Design review of a nanobody against thioredoxin

The target is a thioredoxin from Alphaproteobacteria, possibly one domain of the protein: MKRRDFLTLGALGTAALALPSVALGDELVYRPGIVEQELKAGRLVLLDFYAPWCGTCRAQRRVIEALRAENPEYDRRIAFVEVDWDSHRKAEITRKLKIPRRSTLVLLSPEGEVGRVVAETSREAIKGLLDWAVEGS

The starting nanobody, numbered sequentially along the chain, is: QVQLVESGGGLVQVGGSLRLSCVVSGSISDSNIMGWYRQAPGKRREMVADINYNGLTKYAGSVKGRFTISRDNAKKTSYLQMNNVKPEDTGVYYCRLLSIGEYWGQGTQVTVSS

Structure prediction before any mutation:
Amino acid sequence: MKRRDFLTLGALGTAALALPSVALGDELVYRPGIVEQELKAGRLVLLDFYAPWCGTCRAQRRVIEALRAENPEYDRRIAFVEVDWDSHRKAEITRKLKIPRRSTLVLLSPEGEVGRVVAETSREAIKGLLDWAVEGS
Amino acid sequence: QVQLVESGGGLVQVGGSLRLSCVVSGSISDSNIMGWYRQAPGKRREMVADINYNGLTKYAGSVKGRFTISRDNAKKTSYLQMNNVKPEDTGVYYCRLLSIGEYWGQGTQVTVSS
Repeated sequence: MKRRDFLTLGALGTAALALPSVALGDELVYRPGIVEQELKAGRLVLLDFYAPWCGTCRAQRRVIEALRAENPEYDRRIAFVEVDWDSHRKAEITRKLKIPRRSTLVLLSPEGEVGRVVAETSREAIKGLLDWAVEGS
Repeated sequence: QVQLVESGGGLVQVGGSLRLSCVVSGSISDSNIMGWYRQAPGKRREMVADINYNGLTKYAGSVKGRFTISRDNAKKTSYLQMNNVKPEDTGVYYCRLLSIGEYWGQGTQVTVSS
């Protein structure tokens, strides 16, 4: 009777290989429930109200990407969530948080909103917001 | 021009209390974070407490339960109430503001004596 070990091979191969790239600074895409999910997982949430046609948004993104590359603690402590401005400008999350425009960054904790940056592109302002998540650890 | 002025530092006995104040002048955003940092001789500056505009707070583990940060938004002032002070609380205490930029006060000395 032939008992094959390839069933164990198949189970091993699929589970182990699927995950590594997800943990390396990926940006999540907003959908209802994602904020609550990430907060329960123990991360703060940065909402990035972004439009691809927005120069200020791209400048903010460059600063965030540079900060994340310089300090991996940001990725451990913060879930970075893009909120597409064109599809969410009248959405519940946008109205509830009173988001005034694209190029708004909002840091959320389980206890509430930590702070926000509106149309600011300076490294100082953006870094100062993100540092709430990593200071005091 | 944003300026931060600390006050309330000085000598305090072990187990005593001290209250620090930081007054901010100039134009600042509503989404600012005020904080207190400290530096002992030969050590790095470390976070003591932060408070956001809405009153959400964060503390260093070494001061949790002993120190309280608060703020008065109308006066653009933060306060650090230091209770049950210990010798390791000795250092220069700096007020920090995160608004459009990051700003620091000149610092105020706190010395805990037995």

The structures and binding effects described here are all computed predictions, and none has been measured.

The first variant, K58Y in the binder's CDR2, is expected to be a much weaker binder than the starting design, which remains the reference. Lys58 hydrogen-bonds to the backbone of target Trp132 and Glu135 and lies against both residues and Gly136. With tyrosine, the nanobody cannot be placed reliably. A rigid ring probably cannot replace a flexible amine reaching for backbone carbonyls.

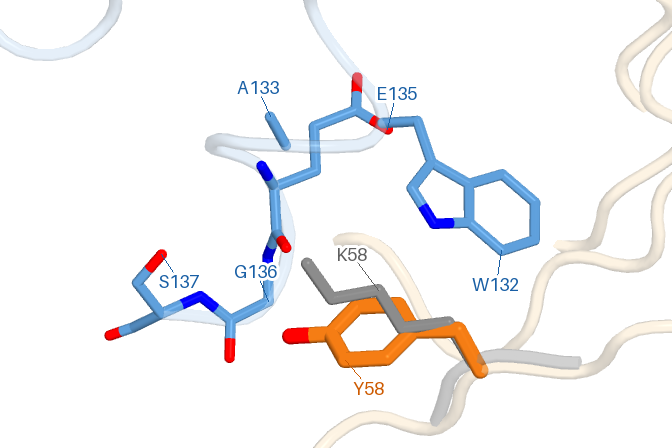
K58Y is overlaid on the earlier pose, with the old side chain gray, the new one orange, and target Trp132, Ala133, Glu135, Gly136 and Ser137 blue. Dashes in these pictures mark polar contacts in a single prediction; the description keeps to bonds found in a majority of the models.

S31E, in CDR1, is expected to give a weaker binder. Ser31 rests against target Arg116, so a salt bridge might seem within reach, but no dependable binding arrangement emerges. Target Glu113 is also nearby, and the added negative charge or bulk may suit this spot poorly.

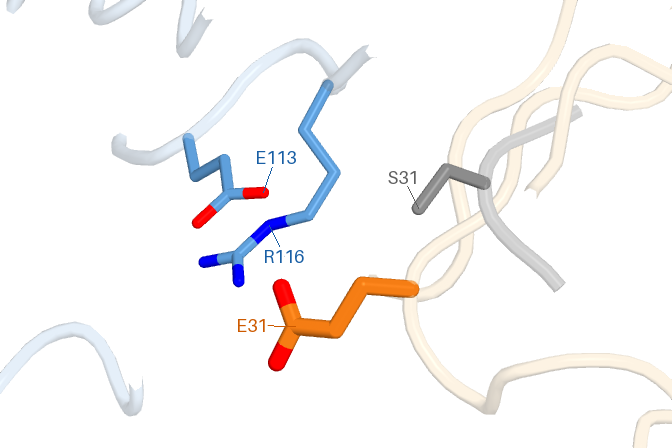
S31E is shown with target Glu113 and Arg116.

With S99T in CDR3, the nanobody is expected to be a much weaker binder. Ser99 has no consistent contact with the target, yet the threonine variant's placement is uncertain. The contacts do not explain this, although a branched side chain could alter the shape of the loop.

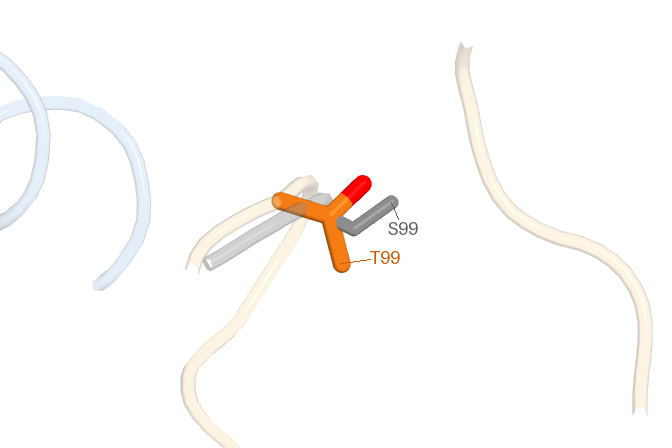
S99T is overlaid on the earlier pose, with no target residue close enough to draw.

The neighbouring edit I100Y is expected to make a stronger binder, and this variant becomes the reference. Ile100 only grazes target Glu120, Ser122 and Ala125, whereas Tyr100 lies against Val118 and forms a backbone-to-backbone hydrogen bond with it. Elsewhere, binder Lys64 gains a hydrogen bond to target Ser137, and binder Leu98 and Glu102 meet target Val117 and Ala125, respectively. The benefit may therefore come from a reseating of the nanobody as well as from the ring itself.

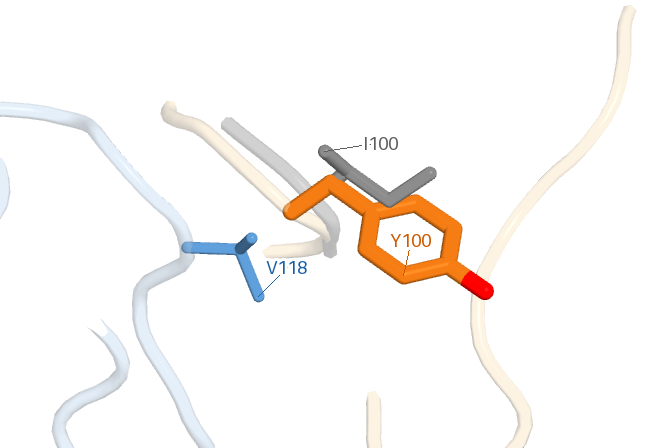
I100Y is shown with target Val118, the old binder overlaid on the new pose.

A weaker binder is expected from Y59G in CDR2. The backbone of Tyr59 hydrogen-bonds to that of Ser137, the target's last residue, while Gly59 keeps no lasting contact. Binder Lys58 also loses touch with target Gly136 and Ser137, and binder Lys64 loses its bond to Ser137. The tyrosine side chain may hold this stretch of backbone in position for the target's tail.

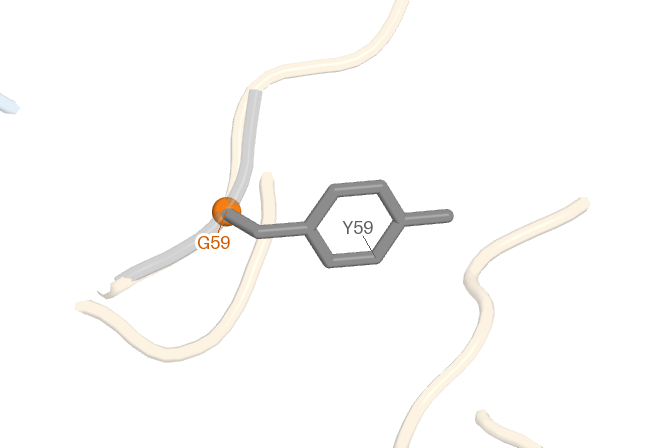
Y59G is shown with the old binder overlaid on the new pose and no target residue near enough to draw.

The CDR3 variant L98F is expected to be a much weaker binder. Leu98 fits against a hydrophobic patch formed by target Val117 and the helix residues Ala125 and Leu129. Phenylalanine is also hydrophobic, but it leaves the complex without a trustworthy model, suggesting that the patch cannot accommodate a larger, flat side chain.

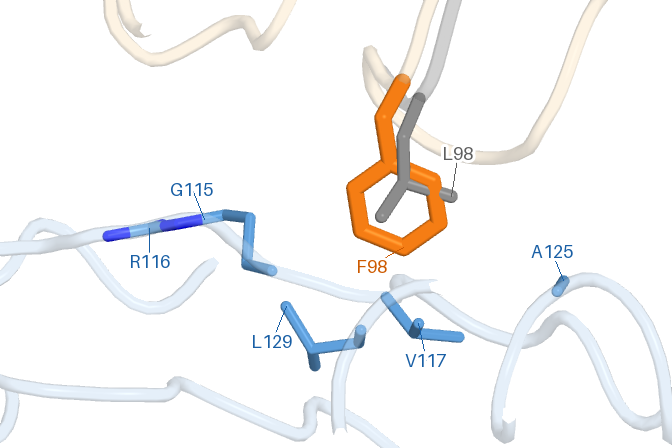
L98F is shown among target Gly115, Arg116, Val117, Ala125 and Leu129.

L56P, in CDR2, is expected to produce a much weaker binder. Leu56 lies against target Glu111 and Trp132, and no convincing fit is found with proline. Proline has less reach and constrains the backbone, either of which could disturb the packing on the tryptophan.

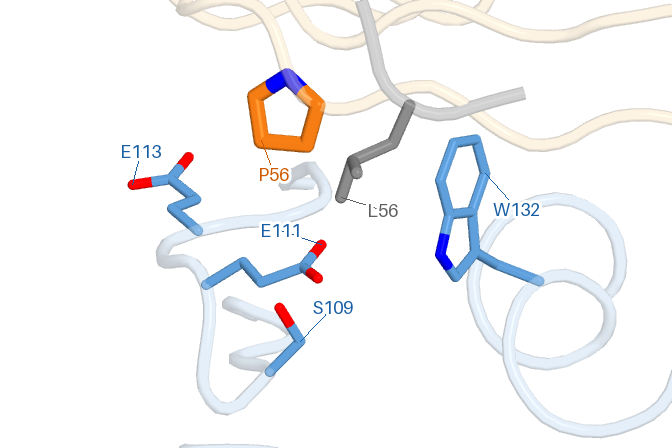
L56P is shown with target Ser109, Glu111, Glu113 and Trp132.

One position along, T57L is expected to bind about as well as the reference and is not carried forward. Thr57 brushes target Trp132 and Ser137, and Leu57 brushes only Trp132. Binder Ser31 loses a hydrogen bond to target Glu113, while binder Ile33 and Lys58 lose contact with target Gly115 and Gly136, respectively. These interactions appear to matter little.

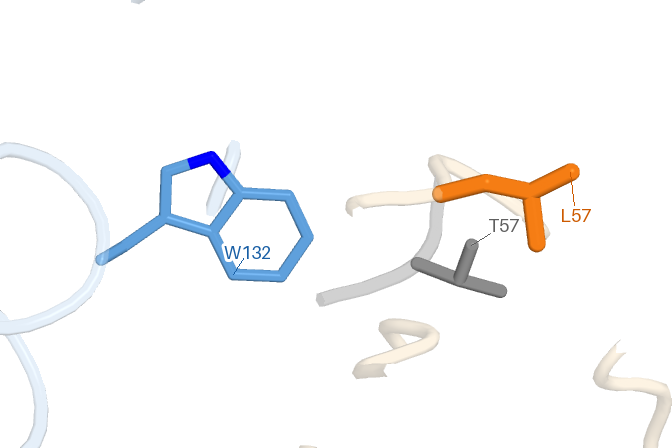
T57L is shown beside target Trp132.

The Y59L variant is expected to be a weaker binder. Leu59 makes only glancing contact with target Gly136, and the backbone bond to Ser137 disappears. As with glycine, binder Lys58 and Lys64 lose contacts at the target's tail. Since leucine also falls short, glycine's flexibility is unlikely to be the whole explanation, and the shape of tyrosine probably matters.

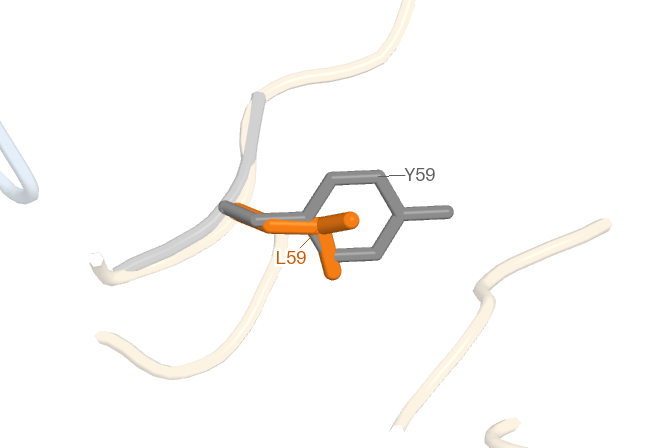
Y59L is shown with the old binder overlaid on the new pose and no target residue within drawing range.

For I33K in CDR1, the expectation is a much weaker binder. Ile33 touches Val114 and Gly115 on a target strand as well as Trp132 on the helix. How the lysine variant would sit is unresolved. A likely cause is the cost of burying a charge among these nonpolar groups.

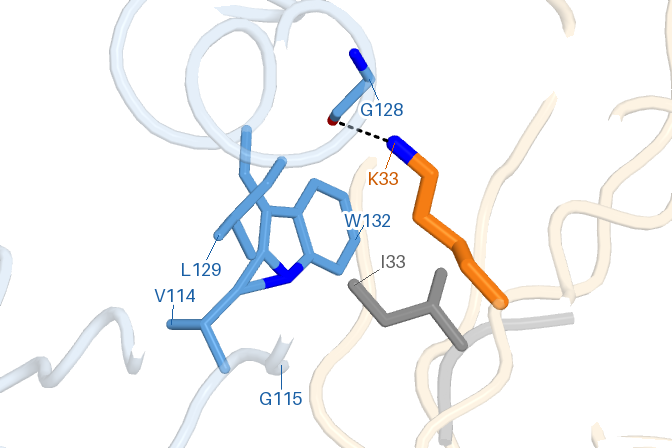
I33K is shown with target Val114, Gly115, Gly128, Leu129 and Trp132.

L56F is expected to make the nanobody a much weaker binder. The leucine's contacts with target Glu111 and Trp132 give way to a poorly defined complex. Taken with the proline result, this suggests that the site depends on leucine's size and shape, and that hydrophobicity alone is insufficient.

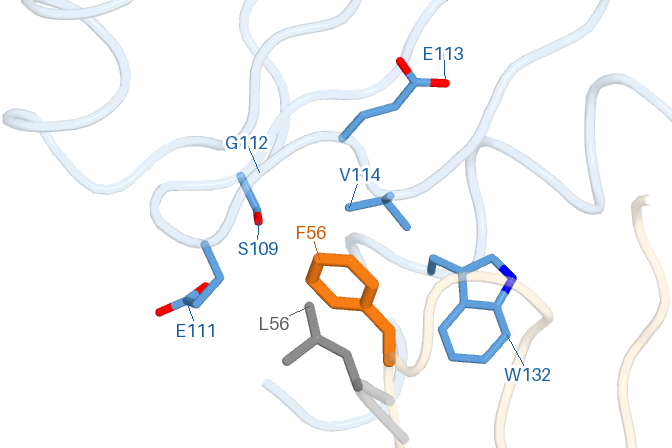
L56F is shown with target Ser109, Glu111, Gly112, Glu113, Val114 and Trp132.

Reversing a charge at the base of CDR3 with R96D is expected to yield a much weaker binder. Arg96 lies over Gly128 on the target helix, while the aspartate variant has no reliable docking position. Aspartate is probably too short to cover that surface, and it may also be repelled by target Glu124.

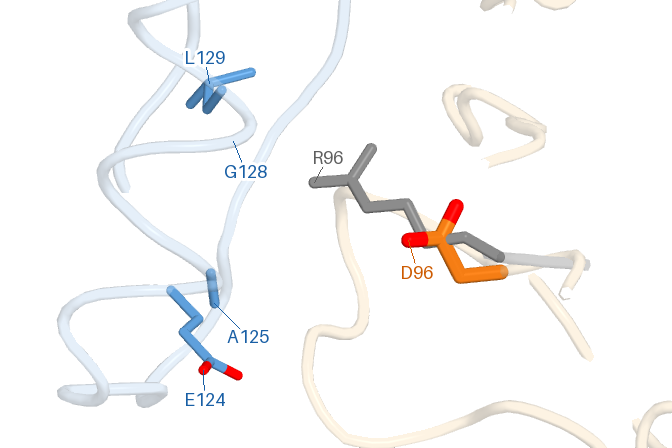
R96D is overlaid on the earlier pose with target Glu124, Ala125, Gly128 and Leu129.

S31G leaves predicted binding essentially unchanged, and the reference keeps its serine. Ser31 touches and hydrogen-bonds to target Glu113, whereas Gly31 merely skims Gly115 and Arg116. Binder Ile33, Leu98 and Tyr100 also lose their respective packing against target Gly115, Val117 and Val118. The serine side chain seems dispensable, so the earlier S31E penalty more likely comes from what glutamate adds.

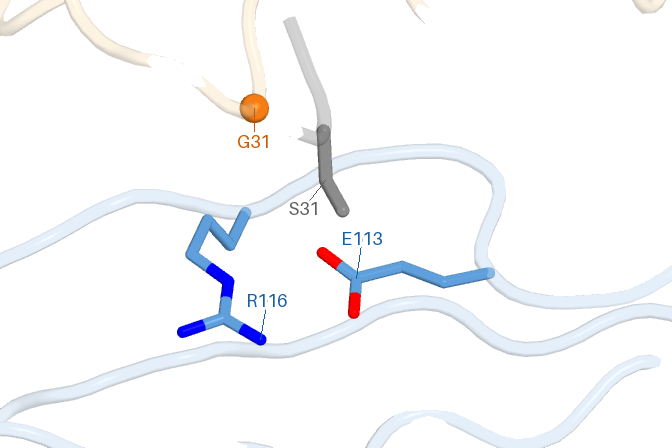
S31G is shown with target Glu113 and Arg116.

With D50Y in CDR2, the design is expected to be a much stronger binder, and it becomes the reference, retaining I100Y. Asp50 contacts target Trp132, while Tyr50 lies against both Trp132 and Glu135. The ring plausibly covers more surface, and it removes a negative charge that sits close to Glu135 in the starting design. Target Gly136 gains packing from binder Ala60 and a backbone hydrogen bond with binder Gly61, and binder Leu98 reaches target Gly128. The Ser31, Ile33 and Lys58 contacts lost with T57L are lost here too.

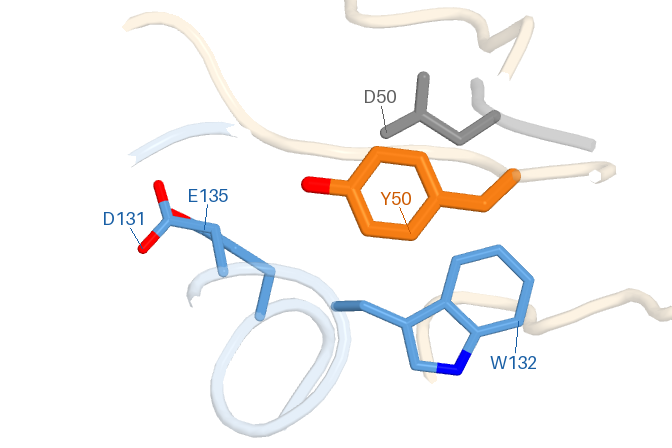
D50Y is shown with target Asp131, Trp132 and Glu135.

E102L, in CDR3, is expected to give a stronger binder and joins the two tyrosine edits in the reference. Both Glu102 and Leu102 rest against Glu124 on the target helix, so the likely gain is relief of repulsion while packing is preserved. The contacts just acquired by binder Ala60, Gly61 and Leu98 disappear, which suggests they are not central to the benefit of D50Y.

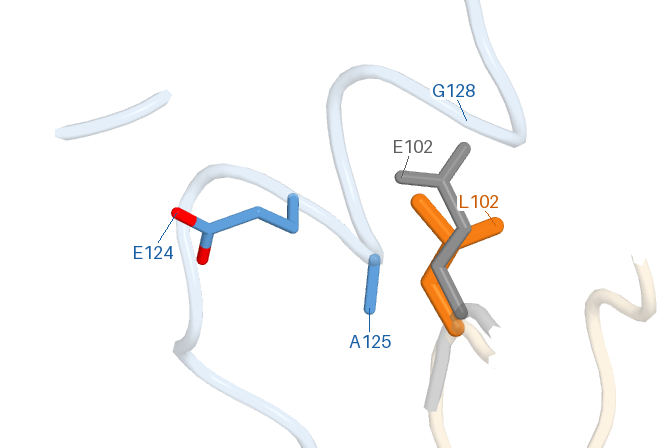
E102L is shown with target Glu124, Ala125 and Gly128.

The G101A variant is expected to be neither a stronger nor a weaker binder, and the edit is not kept. Gly101 in CDR3 lightly touches target Glu120 and Ala125, and alanine grazes only Glu120. Binder Tyr50 trades packing on target Glu135 for a hydrogen bond, binder Tyr37 also bonds to Glu135, and binder Lys58 meets target Ser137. These added contacts bring no clear net advantage.

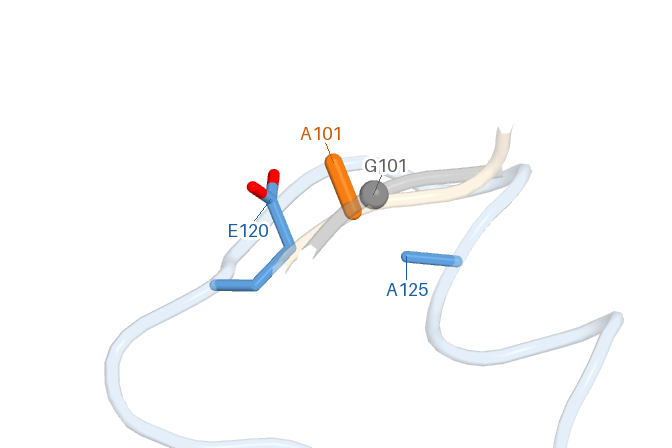
G101A is shown with target Glu120 and Ala125.

The best design combines D50Y, I100Y and E102L. Its interface is modelled with confidence, and it is expected to be a much stronger binder than the starting nanobody.

Its sequence is: QVQLVESGGGLVQVGGSLRLSCVVSGSISDSNIMGWYRQAPGKRREMVAYINYNGLTKYAGSVKGRFTISRDNAKKTSYLQMNNVKPEDTGVYYCRLLSYGLYWGQGTQVTVSS

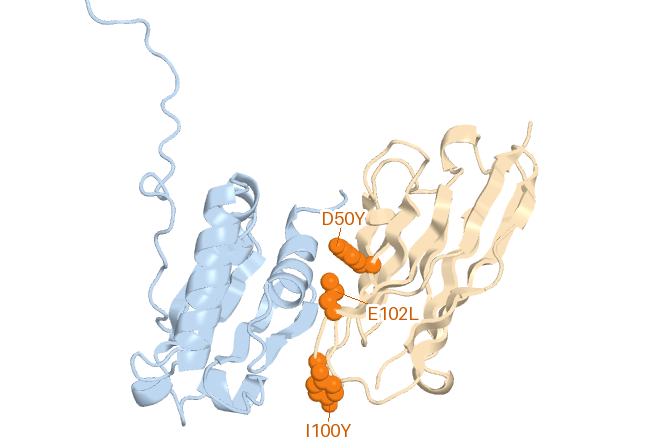
The final complex is shown with the target pale blue, the binder pale orange, and the side chains from D50Y, I100Y and E102L as orange spheres.

The predictions favor a binder that surrounds target Trp132, here with Ile33, Tyr50, Asn52, Leu56 and Lys58. Binder positions 33 and 56 suit branched aliphatic side chains, and position 50 does much better with tyrosine than with aspartate. Polar side chains secure the neighbouring target backbone, with Lys58 bonding to Trp132 and Glu135 despite the nearby positive charge of target Arg77. Binder Asn52 bonds to the backbone of Glu113 and Val114, though no variant tests it. Tyrosine is also preferred at binder position 59, where the backbone pairs with target Ser137.

Along the target helix, the predictions favor binder Arg96 bonding to the backbone of Gly128, Leu98 against Ala125 and Leu129, and an uncharged Leu102 beside Glu124. Tyrosine is favored over isoleucine at binder position 100, although its contact with target Val118 is not evident in the final model. Binder positions 31, 57 and 101 tolerate glycine, leucine and alanine, respectively, without benefit.

The predictions argue against acidic binder residues at 31, 50, 96 and 102, all near target glutamates. They also disfavor lysine at 33, proline at 56, aromatic rings in place of Leu56, Lys58 or Leu98, and even the small change from serine to threonine at 99. Overall, they favor closely fitting, uncharged side chains on this acidic face, supported by long basic ones that reach the target's backbone.